Anti-MazG-like protein Fv: working through the interface one trial at a time

The target is a MazG-like family protein from Bacillota, and the sequence below may be just one domain of it. MazG-family proteins are best known as enzymes that hydrolyse nucleoside triphosphates. The binder is an antibody Fv, so it has two chains, VH and VL. Every structure and every effect on binding described here comes out of a structure prediction model; none of it was measured in a lab.

Target: MSSPGLQGSLARHVKTVEWLKAELVASVASLLRASLDGDGEALGETLATVVVATSVLARRLGIDYDDLERKVAAQVRANIQEEHQLERWYGDFSALERHLRESRRG

Starting binder, VH then VL: VH: EVQLQQSGAELVRAGSSVKMSCKASGYTFTDSSMNWVKQRPGQGLEWIGYIRPKSGSTKYNEKFKGKTTLTVDKSSSTAYMQLRSLTSEDSAVYFCARSGPFFQDPPMDYWGQGTTLTVSS VL: DIQMTQTTSSLSASLGDRVTISCRASQDIYNLLNWYQQKPDGTVSLLIYYASFLQSGVPSRFSGSGSGTDYSLTISNLEQEDIATYFCQQFFLYPFTFGGGTKLEIK

The two are predicted to dock like this:
Amino acid sequence: MSSPGLQGSLARHVKTVEWLKAELVASVASLLRASLDGDGEALGETLATVVVATSVLARRLGIDYDDLERKVAAQVRANIQEEHQLERWYGDFSALERHLRESRRG
Amino acid sequence: EVQLQQSGAELVRAGSSVKMSCKASGYTFTDSSMNWVKQRPGQGLEWIGYIRPKSGSTKYNEKFKGKTTLTVDKSSSTAYMQLRSLTSEDSAVYFCARSGPFFQDPPMDYWGQGTTLTVSS
Amino acid sequence: DIQMTQTTSSLSASLGDRVTISCRASQDIYNLLNWYQQKPDGTVSLLIYYASFLQSGVPSRFSGSGSGTDYSLTISNLEQEDIATYFCQQFFLYPFTFGGGTKLEIK
């Protein structure tokens, strides 16, 4: 027989993951609204919310922050190597890679 | 507990202006947007807009832009809505409703009791 | 603007019944939908947010479901205090818009 504490803990985990998915969708909708309005301050806030919601959701799904960072770094490197159009036009992936390296420098 | 206490009923003449209030308590006023909603008799609900108390920034439903002005007084935790150039179409109950203190613009989780406005010709 | 349609404007049911109130959006709103209850005295309260999450303090006999353009509110084991008008509301795009309401009466 299952203990009430274990079953309650599993139910809370499932509800939390579903809530975080909903928060992520809502934050993207907020970003869309801010973009359509040309509201620069709201754009910065909503982008930050998307990052926070994504990071916390990853942790709830068993992806720790170090693992997520490695996945982010790998995607950035791949886009530089494939000469993605954003890299060619703006150097955006190189700029992000530089930022990530500097944040890890001790 | 969260409470939104709205100002009393108003009877005003067509063509004039009115300013109604919504006093918040039980939470940090600057952490949540304040929405305003209109309900005419026998009609549904219409979102008027919101104000963010921290910055004073506003978003209006285009239908109400020009008709309404939203403001706050942070020191008294009070939101205000002014309606100008009143007509009989402005006769309604007006609600304030806060957005909850979540990551982004969350649902309107607490509502005031409503302020009834009657516009006479 | 996104139109929210509640086709049933009024509904009568018996105590203990299971009642479902429908709401349709004119486009996908990605579960960014709330349900509100307005009591006869005019009091409005949030019941359901993000289409399916129960607001704190709301009885578990209330539930929300749906996706895309089609959403519903279900009240199981209907009680006298559930006499009210129920509104859906989308918050995907501005302006935020409400359904026309469904008035529930107990016969």

Residues are numbered sequentially along each chain as shown, not by an antibody scheme. The site is almost entirely helical. One part is apolar or small: Trp19, Ala22, Val25, Ala26, Ala29, Leu32, Val52. Around it sit charged residues, including Glu23, Arg33 and Asp37. In the starting model, VH Lys59 forms a salt bridge with target Asp37, and VH Phe103 lies against Trp19, Glu23 and Val52. On the VL side, Tyr50 and Phe53 cover the stretch from Glu18 to Ala26, while Phe91, Phe92, Leu93, Tyr94 and Phe96 gather around Leu32 and Arg33. Each trial below is compared with the running best, which at first is this starting design.

Trial 1 is K59R in VH. If you make K59R in this binder, predicted binding to the target goes down. Lys59 sits in CDR-H2 and pairs with target Asp37. Arginine keeps the positive charge, so the swap looks conservative, but the model doesn't place Arg59 with any confidence. The contacts therefore don't explain the drop. The starting design remains the running best.

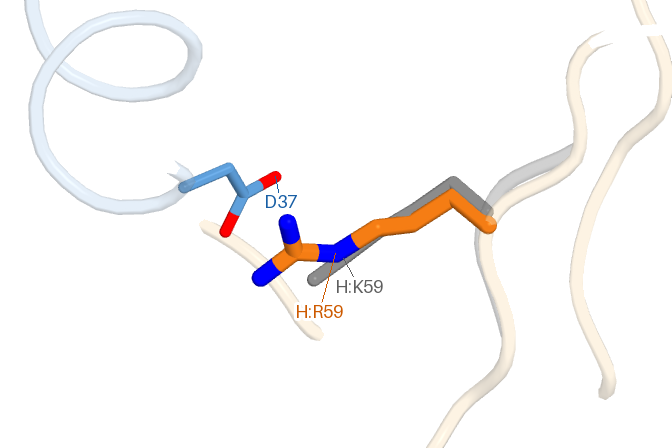
Close-up of K59R in VH, with the variant laid onto the earlier design's pose: old side chain gray, new one orange, target Asp37 blue. Here and below, any dashes link polar atoms that lie close in one sampled model; only those that persist from model to model count as bonds in the text.

Trial 2 is K59R in VH / L93W in VL. Bottom line on K59R/L93W: improved binding, as predicted. Arg59 now has a clear position, with a salt bridge to Asp37 and contact with Leu36. In CDR-L3, Leu93 touched only Leu32, whereas Trp93 reaches Leu32, Arg33 and Leu36. Nearby, VH Arg52 also pairs with Asp37 and VH Lys54 with Glu45, while VL Phe92 lets go of Leu32. A likely reason is the larger apolar surface of tryptophan. K59R alone was predicted worse, so the gain needs L93W in the mix, but L93W was never tried by itself. This pair is carried forward as the running best.

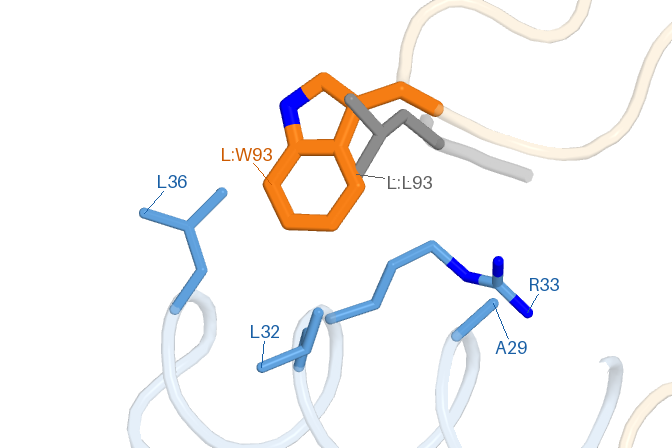
Close-up of L93W in VL, with target residues Ala29, Leu32, Arg33 and Leu36.

Trial 3 is K54G/F103L, both in VH. Affinity of the binder for the target following K54G/F103L, with the running best as reference, is predicted to decrease. Lys54, in CDR-H2, lies against Glu41 and forms a salt bridge with Glu45; Gly54 has no side chain and holds no steady contact. In CDR-H3, Phe103 touched Trp19, Val52 and Ala53, while Leu103 touches Trp19 and Glu23 and makes a hydrogen bond to Glu23 through its own backbone. Losing a positive charge opposite two glutamates is a plausible cause, though this trial alone can't separate the two mutations. The running best is unchanged.

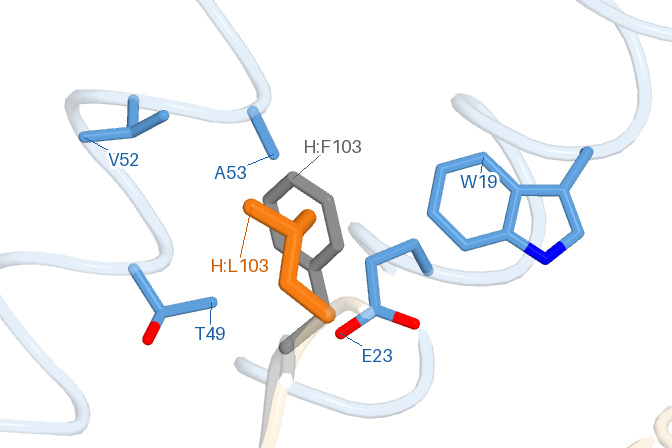
Close-up of F103L in VH, with target residues Trp19, Glu23, Thr49, Val52 and Ala53.

Trial 4 is R59L in VH / F91G in VL. Introducing R59L/F91G into the binder lowers its predicted affinity for the target, and by a lot. Arg59 had the salt bridge with Asp37 and contact with Leu36; Phe91 gave a backbone hydrogen bond to Arg33. Neither replacement is placed confidently. Leucine can't pair with an aspartate, which probably hurts, but glycine in CDR-L3 may matter as much, and nothing here splits the blame. Neither mutation is kept.

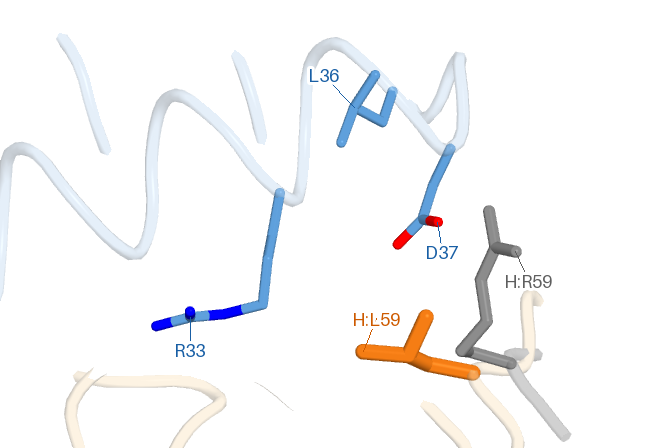
Close-up of R59L in VH, with target residues Arg33, Leu36 and Asp37.

Trial 5 is Y49P in VL. If you make Y49P in this binder, predicted binding to the target goes down sharply. Tyr49 is a framework residue that only grazes Trp19, so the lost contact is too small to account for the result. Pro49 has no reliable position in the model. Proline restricts the backbone, so the damage may come from disturbing the chain around it, but that is a guess. Tyr49 stays in the running best.

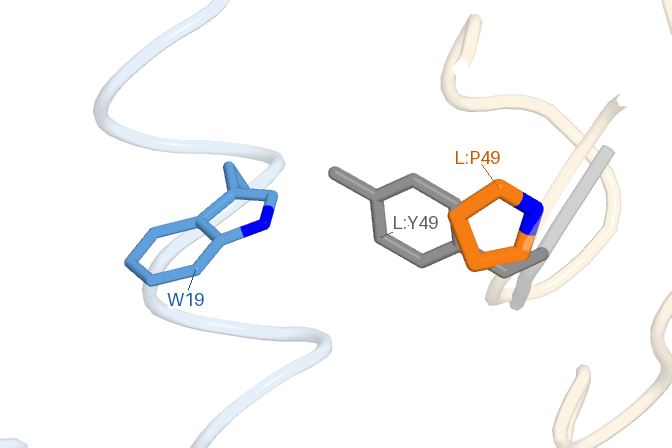
Close-up of Y49P in VL, with target residue Trp19.

Trial 6 is Y30D in VL. Bottom line on Y30D: much poorer binding, according to the prediction. Tyr30, in CDR-L1, sits at the edge of the interface with a light contact to Val25. Asp30 isn't placed with confidence. A negative charge is a poor match for an apolar valine, which may be part of it, though such a small contact doesn't explain so large a drop. The running best keeps Tyr30.

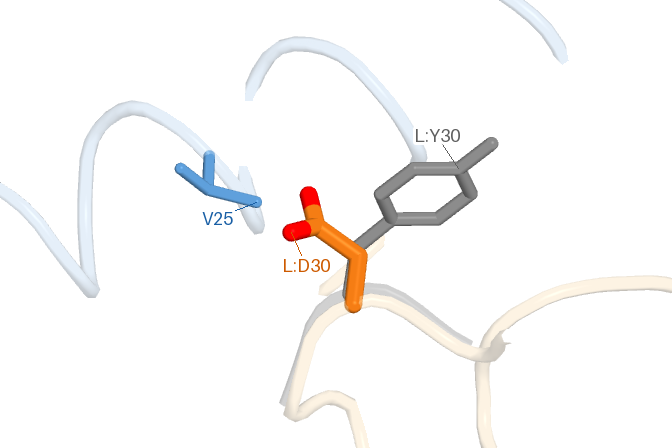
Close-up of Y30D in VL, with the variant laid onto the earlier design's pose and target residue Val25.

Trial 7 is F103L in VH, this time without K54G. Affinity of the binder for the target following F103L, with the running best as reference, is predicted to increase. Phe103 touched Trp19, Val52 and Ala53. Leu103 keeps Trp19 and Val52, adds Glu23 and Thr49, and gives a backbone hydrogen bond to Glu23. Next door, VH Phe102 picks up Ala26 and Ser30. The smaller apolar side chain seems to suit this spot better. Trial 3 also reads more clearly now: with F103L favorable on the same background, K54G is the likely culprit there. F103L joins the running best.

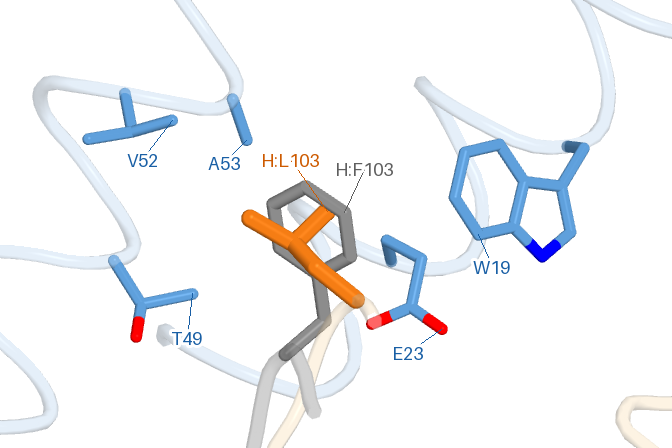
Close-up of F103L in VH, with target residues Trp19, Glu23, Thr49, Val52 and Ala53.

Trial 8 is F102I in VH. Introducing F102I into the binder raises its predicted affinity for the target. Phe102 lay against Ala26, Ser27, Ser30 and Thr49; Ile102 keeps all of those except Ser30. Neighboring Leu103 swaps Trp19 for Ala53. The contact count doesn't grow, so contacts alone don't show why this helps. One reading is that a compact aliphatic side chain suits a surface of small residues better than a bulky ring. F102I is carried forward.

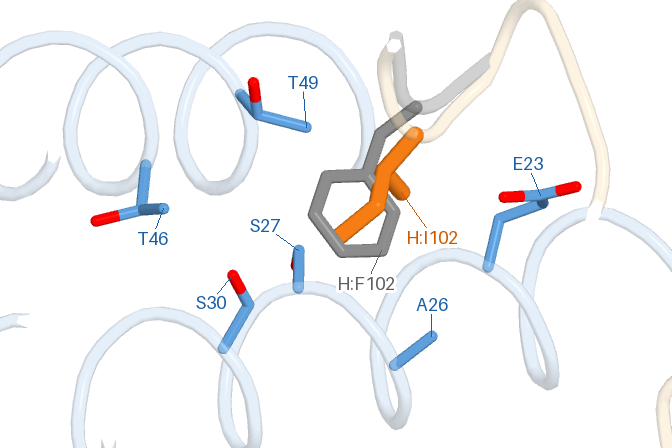
Close-up of F102I in VH, with target residues Glu23, Ala26, Ser27, Ser30, Thr46 and Thr49.

Trial 9 is F53Y in VL. If you make F53Y in this binder, predicted binding to the target goes down, and the drop is large. Phe53, in CDR-L2, covers Lys15, Glu18, Trp19 and Ala22. Tyr53 keeps Lys15 and Trp19, and its side chain gains a hydrogen bond to the backbone of Trp19, but Glu18 and Ala22 are lost. VH Ile102 also loses Ala26. The added hydroxyl probably costs more in this largely apolar spot than its hydrogen bond returns. Phe53 stays.

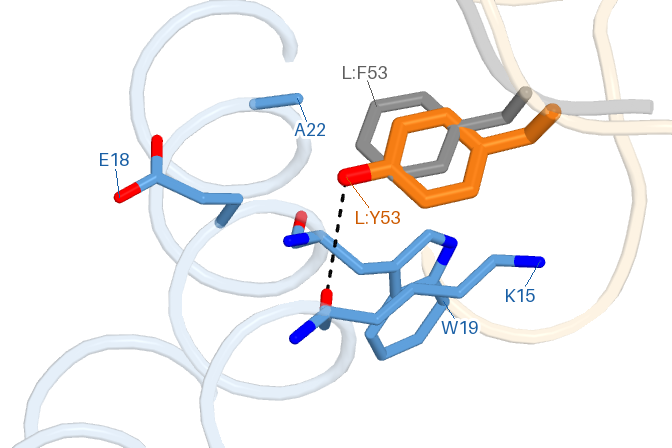
Close-up of F53Y in VL, with target residues Lys15, Glu18, Trp19 and Ala22.

Trial 10 is L103K in VH. Bottom line on L103K: poorer predicted binding. Leu103 touched Glu23, Thr49, Val52 and Ala53 and held the backbone hydrogen bond to Glu23; Lys103 keeps no steady contact. Ile102 loses Ala26, Ser27 and Thr49 as well. New polar contacts appear, with VH Gln104 bonding to Glu45 and VH Asp105 to Ser30 and Arg33, yet they don't make up for it. A charged side chain is likely a poor substitute beside Val52 and Ala53. The running best keeps Leu103.

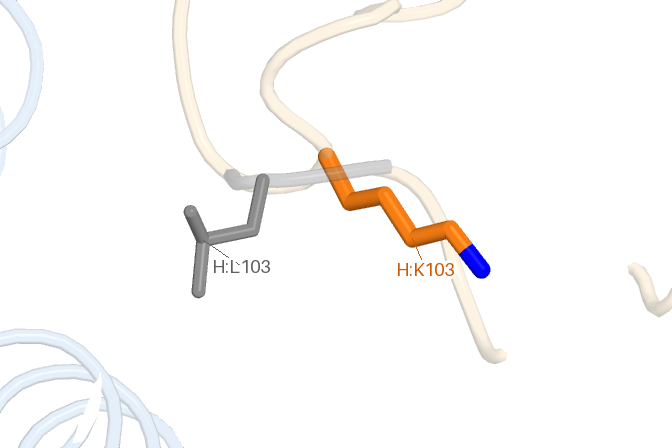
Close-up of L103K in VH, with the old binder laid onto the new pose; no target residue is close enough to be drawn.

Trial 11 is R52Y in VH. Affinity of the binder for the target following R52Y, with the running best as reference, is predicted to be maintained. Arg52, in CDR-H2, forms salt bridges with Asp37 and Asp39 and touches Ala42. Tyr52 gives up both salt bridges but keeps Ala42 and gains contact and a hydrogen bond with Glu45. VH Ser57 loses its hydrogen bond to Asp39, while VL Tyr49 gains one to Trp19. The gains and losses plausibly cancel. With no advantage predicted, Arg52 stays.

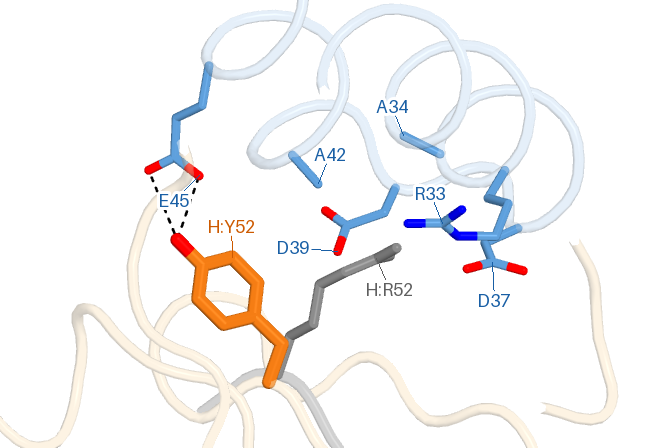
Close-up of R52Y in VH, with target residues Arg33, Ala34, Asp37, Asp39, Ala42 and Glu45.

Trial 12 is F53H/Y94K, both in VL. Introducing F53H/Y94K into the binder lowers its predicted affinity for the target by a wide margin. Phe53 covers Lys15, Glu18, Trp19 and Ala22; Tyr94, in CDR-L3, touches Arg33, Leu36 and Asp37 and hydrogen-bonds to Asp37. Neither new side chain is confidently placed. Histidine is more polar than phenylalanine, and Lys94 brings positive charge near Arg33, so either could hurt. The trial doesn't say which does. Both original residues stay.

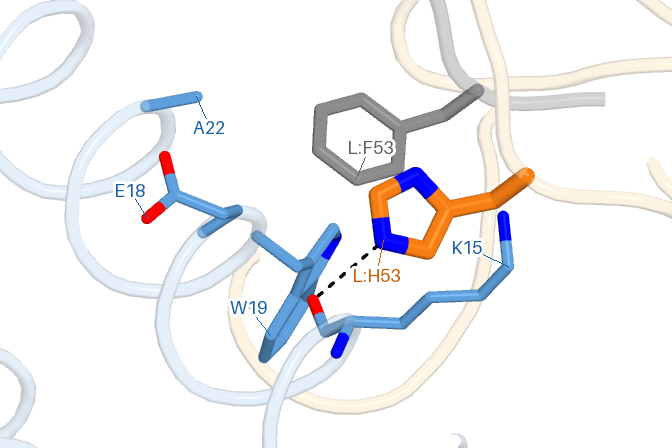
Close-up of F53H in VL, with target residues Lys15, Glu18, Trp19 and Ala22.

Trial 13 is L103Y in VH / Y94H in VL. If you make L103Y/Y94H in this binder, predicted binding to the target goes down heavily. Tyr103 holds only Thr49 and drops the backbone hydrogen bond to Glu23. His94 keeps Arg33 but loses Leu36 and Asp37. Ile102 and Phe53 each lose contacts too. The larger, more polar tyrosine may fit poorly where leucine sat, but the two mutations remain tangled together. The running best is unchanged.

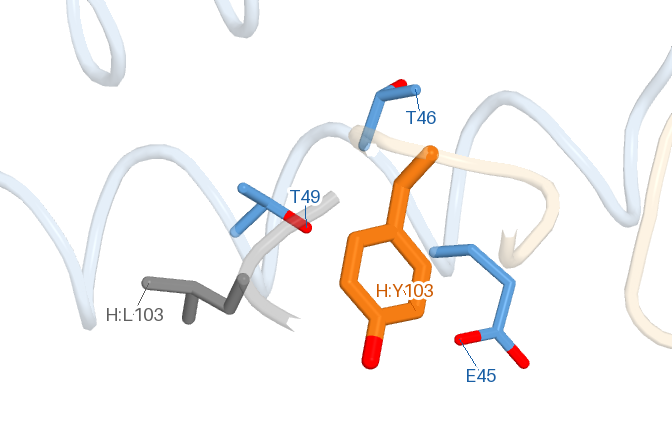
Close-up of L103Y in VH, with the old binder laid onto the new pose and target residues Glu45, Thr46 and Thr49.

Trial 14 is L103M in VH / Y94Q in VL. Bottom line on L103M/Y94Q: far poorer binding in the prediction. Met103 looks fine on paper: it touches Trp19, Glu23, Val52 and Ala53 and keeps the backbone hydrogen bond. Gln94 holds Arg33 but loses Leu36 and Asp37, and VL Phe91 loses its backbone hydrogen bond to Arg33. Glutamine lacks tyrosine's aromatic ring, so Y94Q is the likelier suspect, without proof. Leu103 and Tyr94 stay.

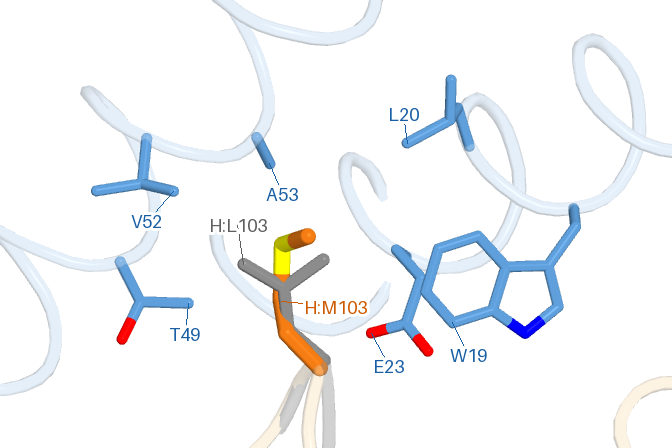
Close-up of L103M in VH, with target residues Trp19, Leu20, Glu23, Thr49, Val52 and Ala53.

Trial 15 is Y50S in VL. Affinity of the binder for the target following Y50S, with the running best as reference, is predicted to decrease strongly. Tyr50, in CDR-L2, lies against Ala22 and Ala26; Ser50 only just reaches Ala22. The loss spreads into CDR-H3, where Ile102 drops Ala26 and Leu103 drops Ala53 and its backbone hydrogen bond to Glu23. Serine is probably too small and polar to cover these alanines. Tyr50 stays.

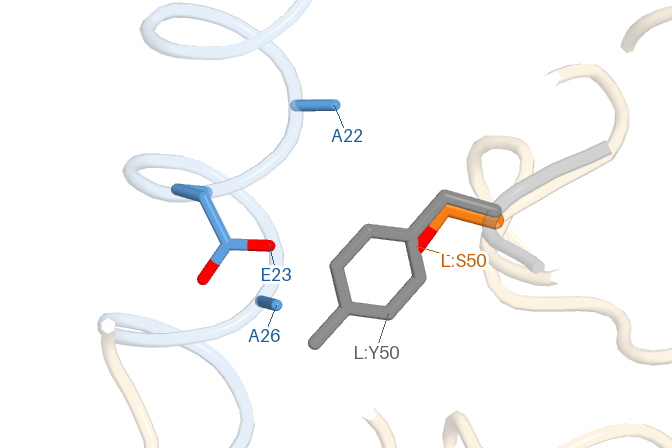
Close-up of Y50S in VL, with target residues Ala22, Glu23 and Ala26.

That was the last trial, so the overall best is the design from trial 8: the start plus K59R, F102I and F103L in VH and L93W in VL. It is predicted to bind far better than the starting design, and the model is confident about its interface.

Final binder, VH then VL: VH: EVQLQQSGAELVRAGSSVKMSCKASGYTFTDSSMNWVKQRPGQGLEWIGYIRPKSGSTRYNEKFKGKTTLTVDKSSSTAYMQLRSLTSEDSAVYFCARSGPILQDPPMDYWGQGTTLTVSS VL: DIQMTQTTSSLSASLGDRVTISCRASQDIYNLLNWYQQKPDGTVSLLIYYASFLQSGVPSRFSGSGSGTDYSLTISNLEQEDIATYFCQQFFWYPFTFGGGTKLEIK

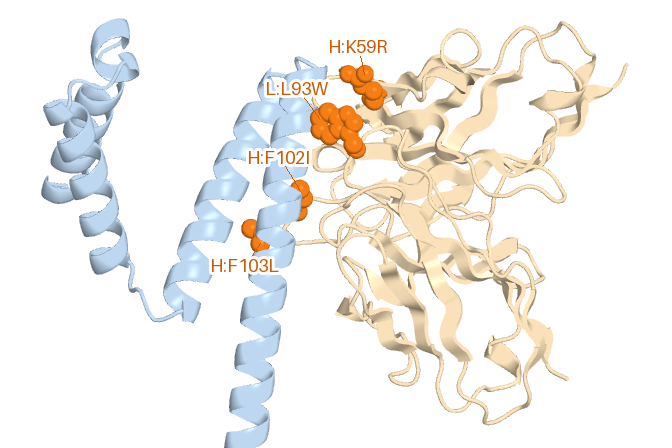
The whole final complex, target pale blue and binder pale orange, with the side chains that differ from the start as orange spheres.

So what does this target want from a binder? On the acidic side, around Asp37, Asp39, Glu41 and Glu45, the predictions favor positive charge from CDR-H2. Lys54 looks worth keeping, and Arg59 does well once Trp93 is present, though not without it. Position 52 is more forgiving, since arginine and tyrosine come out level. In CDR-H3, they favor compact aliphatic side chains: isoleucine at 102 and leucine at 103. Lysine at 103 is disfavored; tyrosine and methionine there were only tried alongside changes at Tyr94, so they stay open questions.

On the VL side, the predictions favor aromatic residues. Phe53 should stay phenylalanine, since even the added hydroxyl of tyrosine is costly, and Tyr50 shouldn't shrink to serine. Trp93 is favored alongside Arg59. Tyr94 looks valuable for Arg33, Leu36 and Asp37, but every change there came with a second mutation, so hold that one loosely. Leave Tyr30 and Tyr49 alone too: their contacts are slight, yet aspartate at 30 and proline at 49 are both predicted to be very damaging. In short, avoid putting polar or charged groups against the apolar patch, and avoid stripping positive charge from the acidic edge without something to replace its contacts.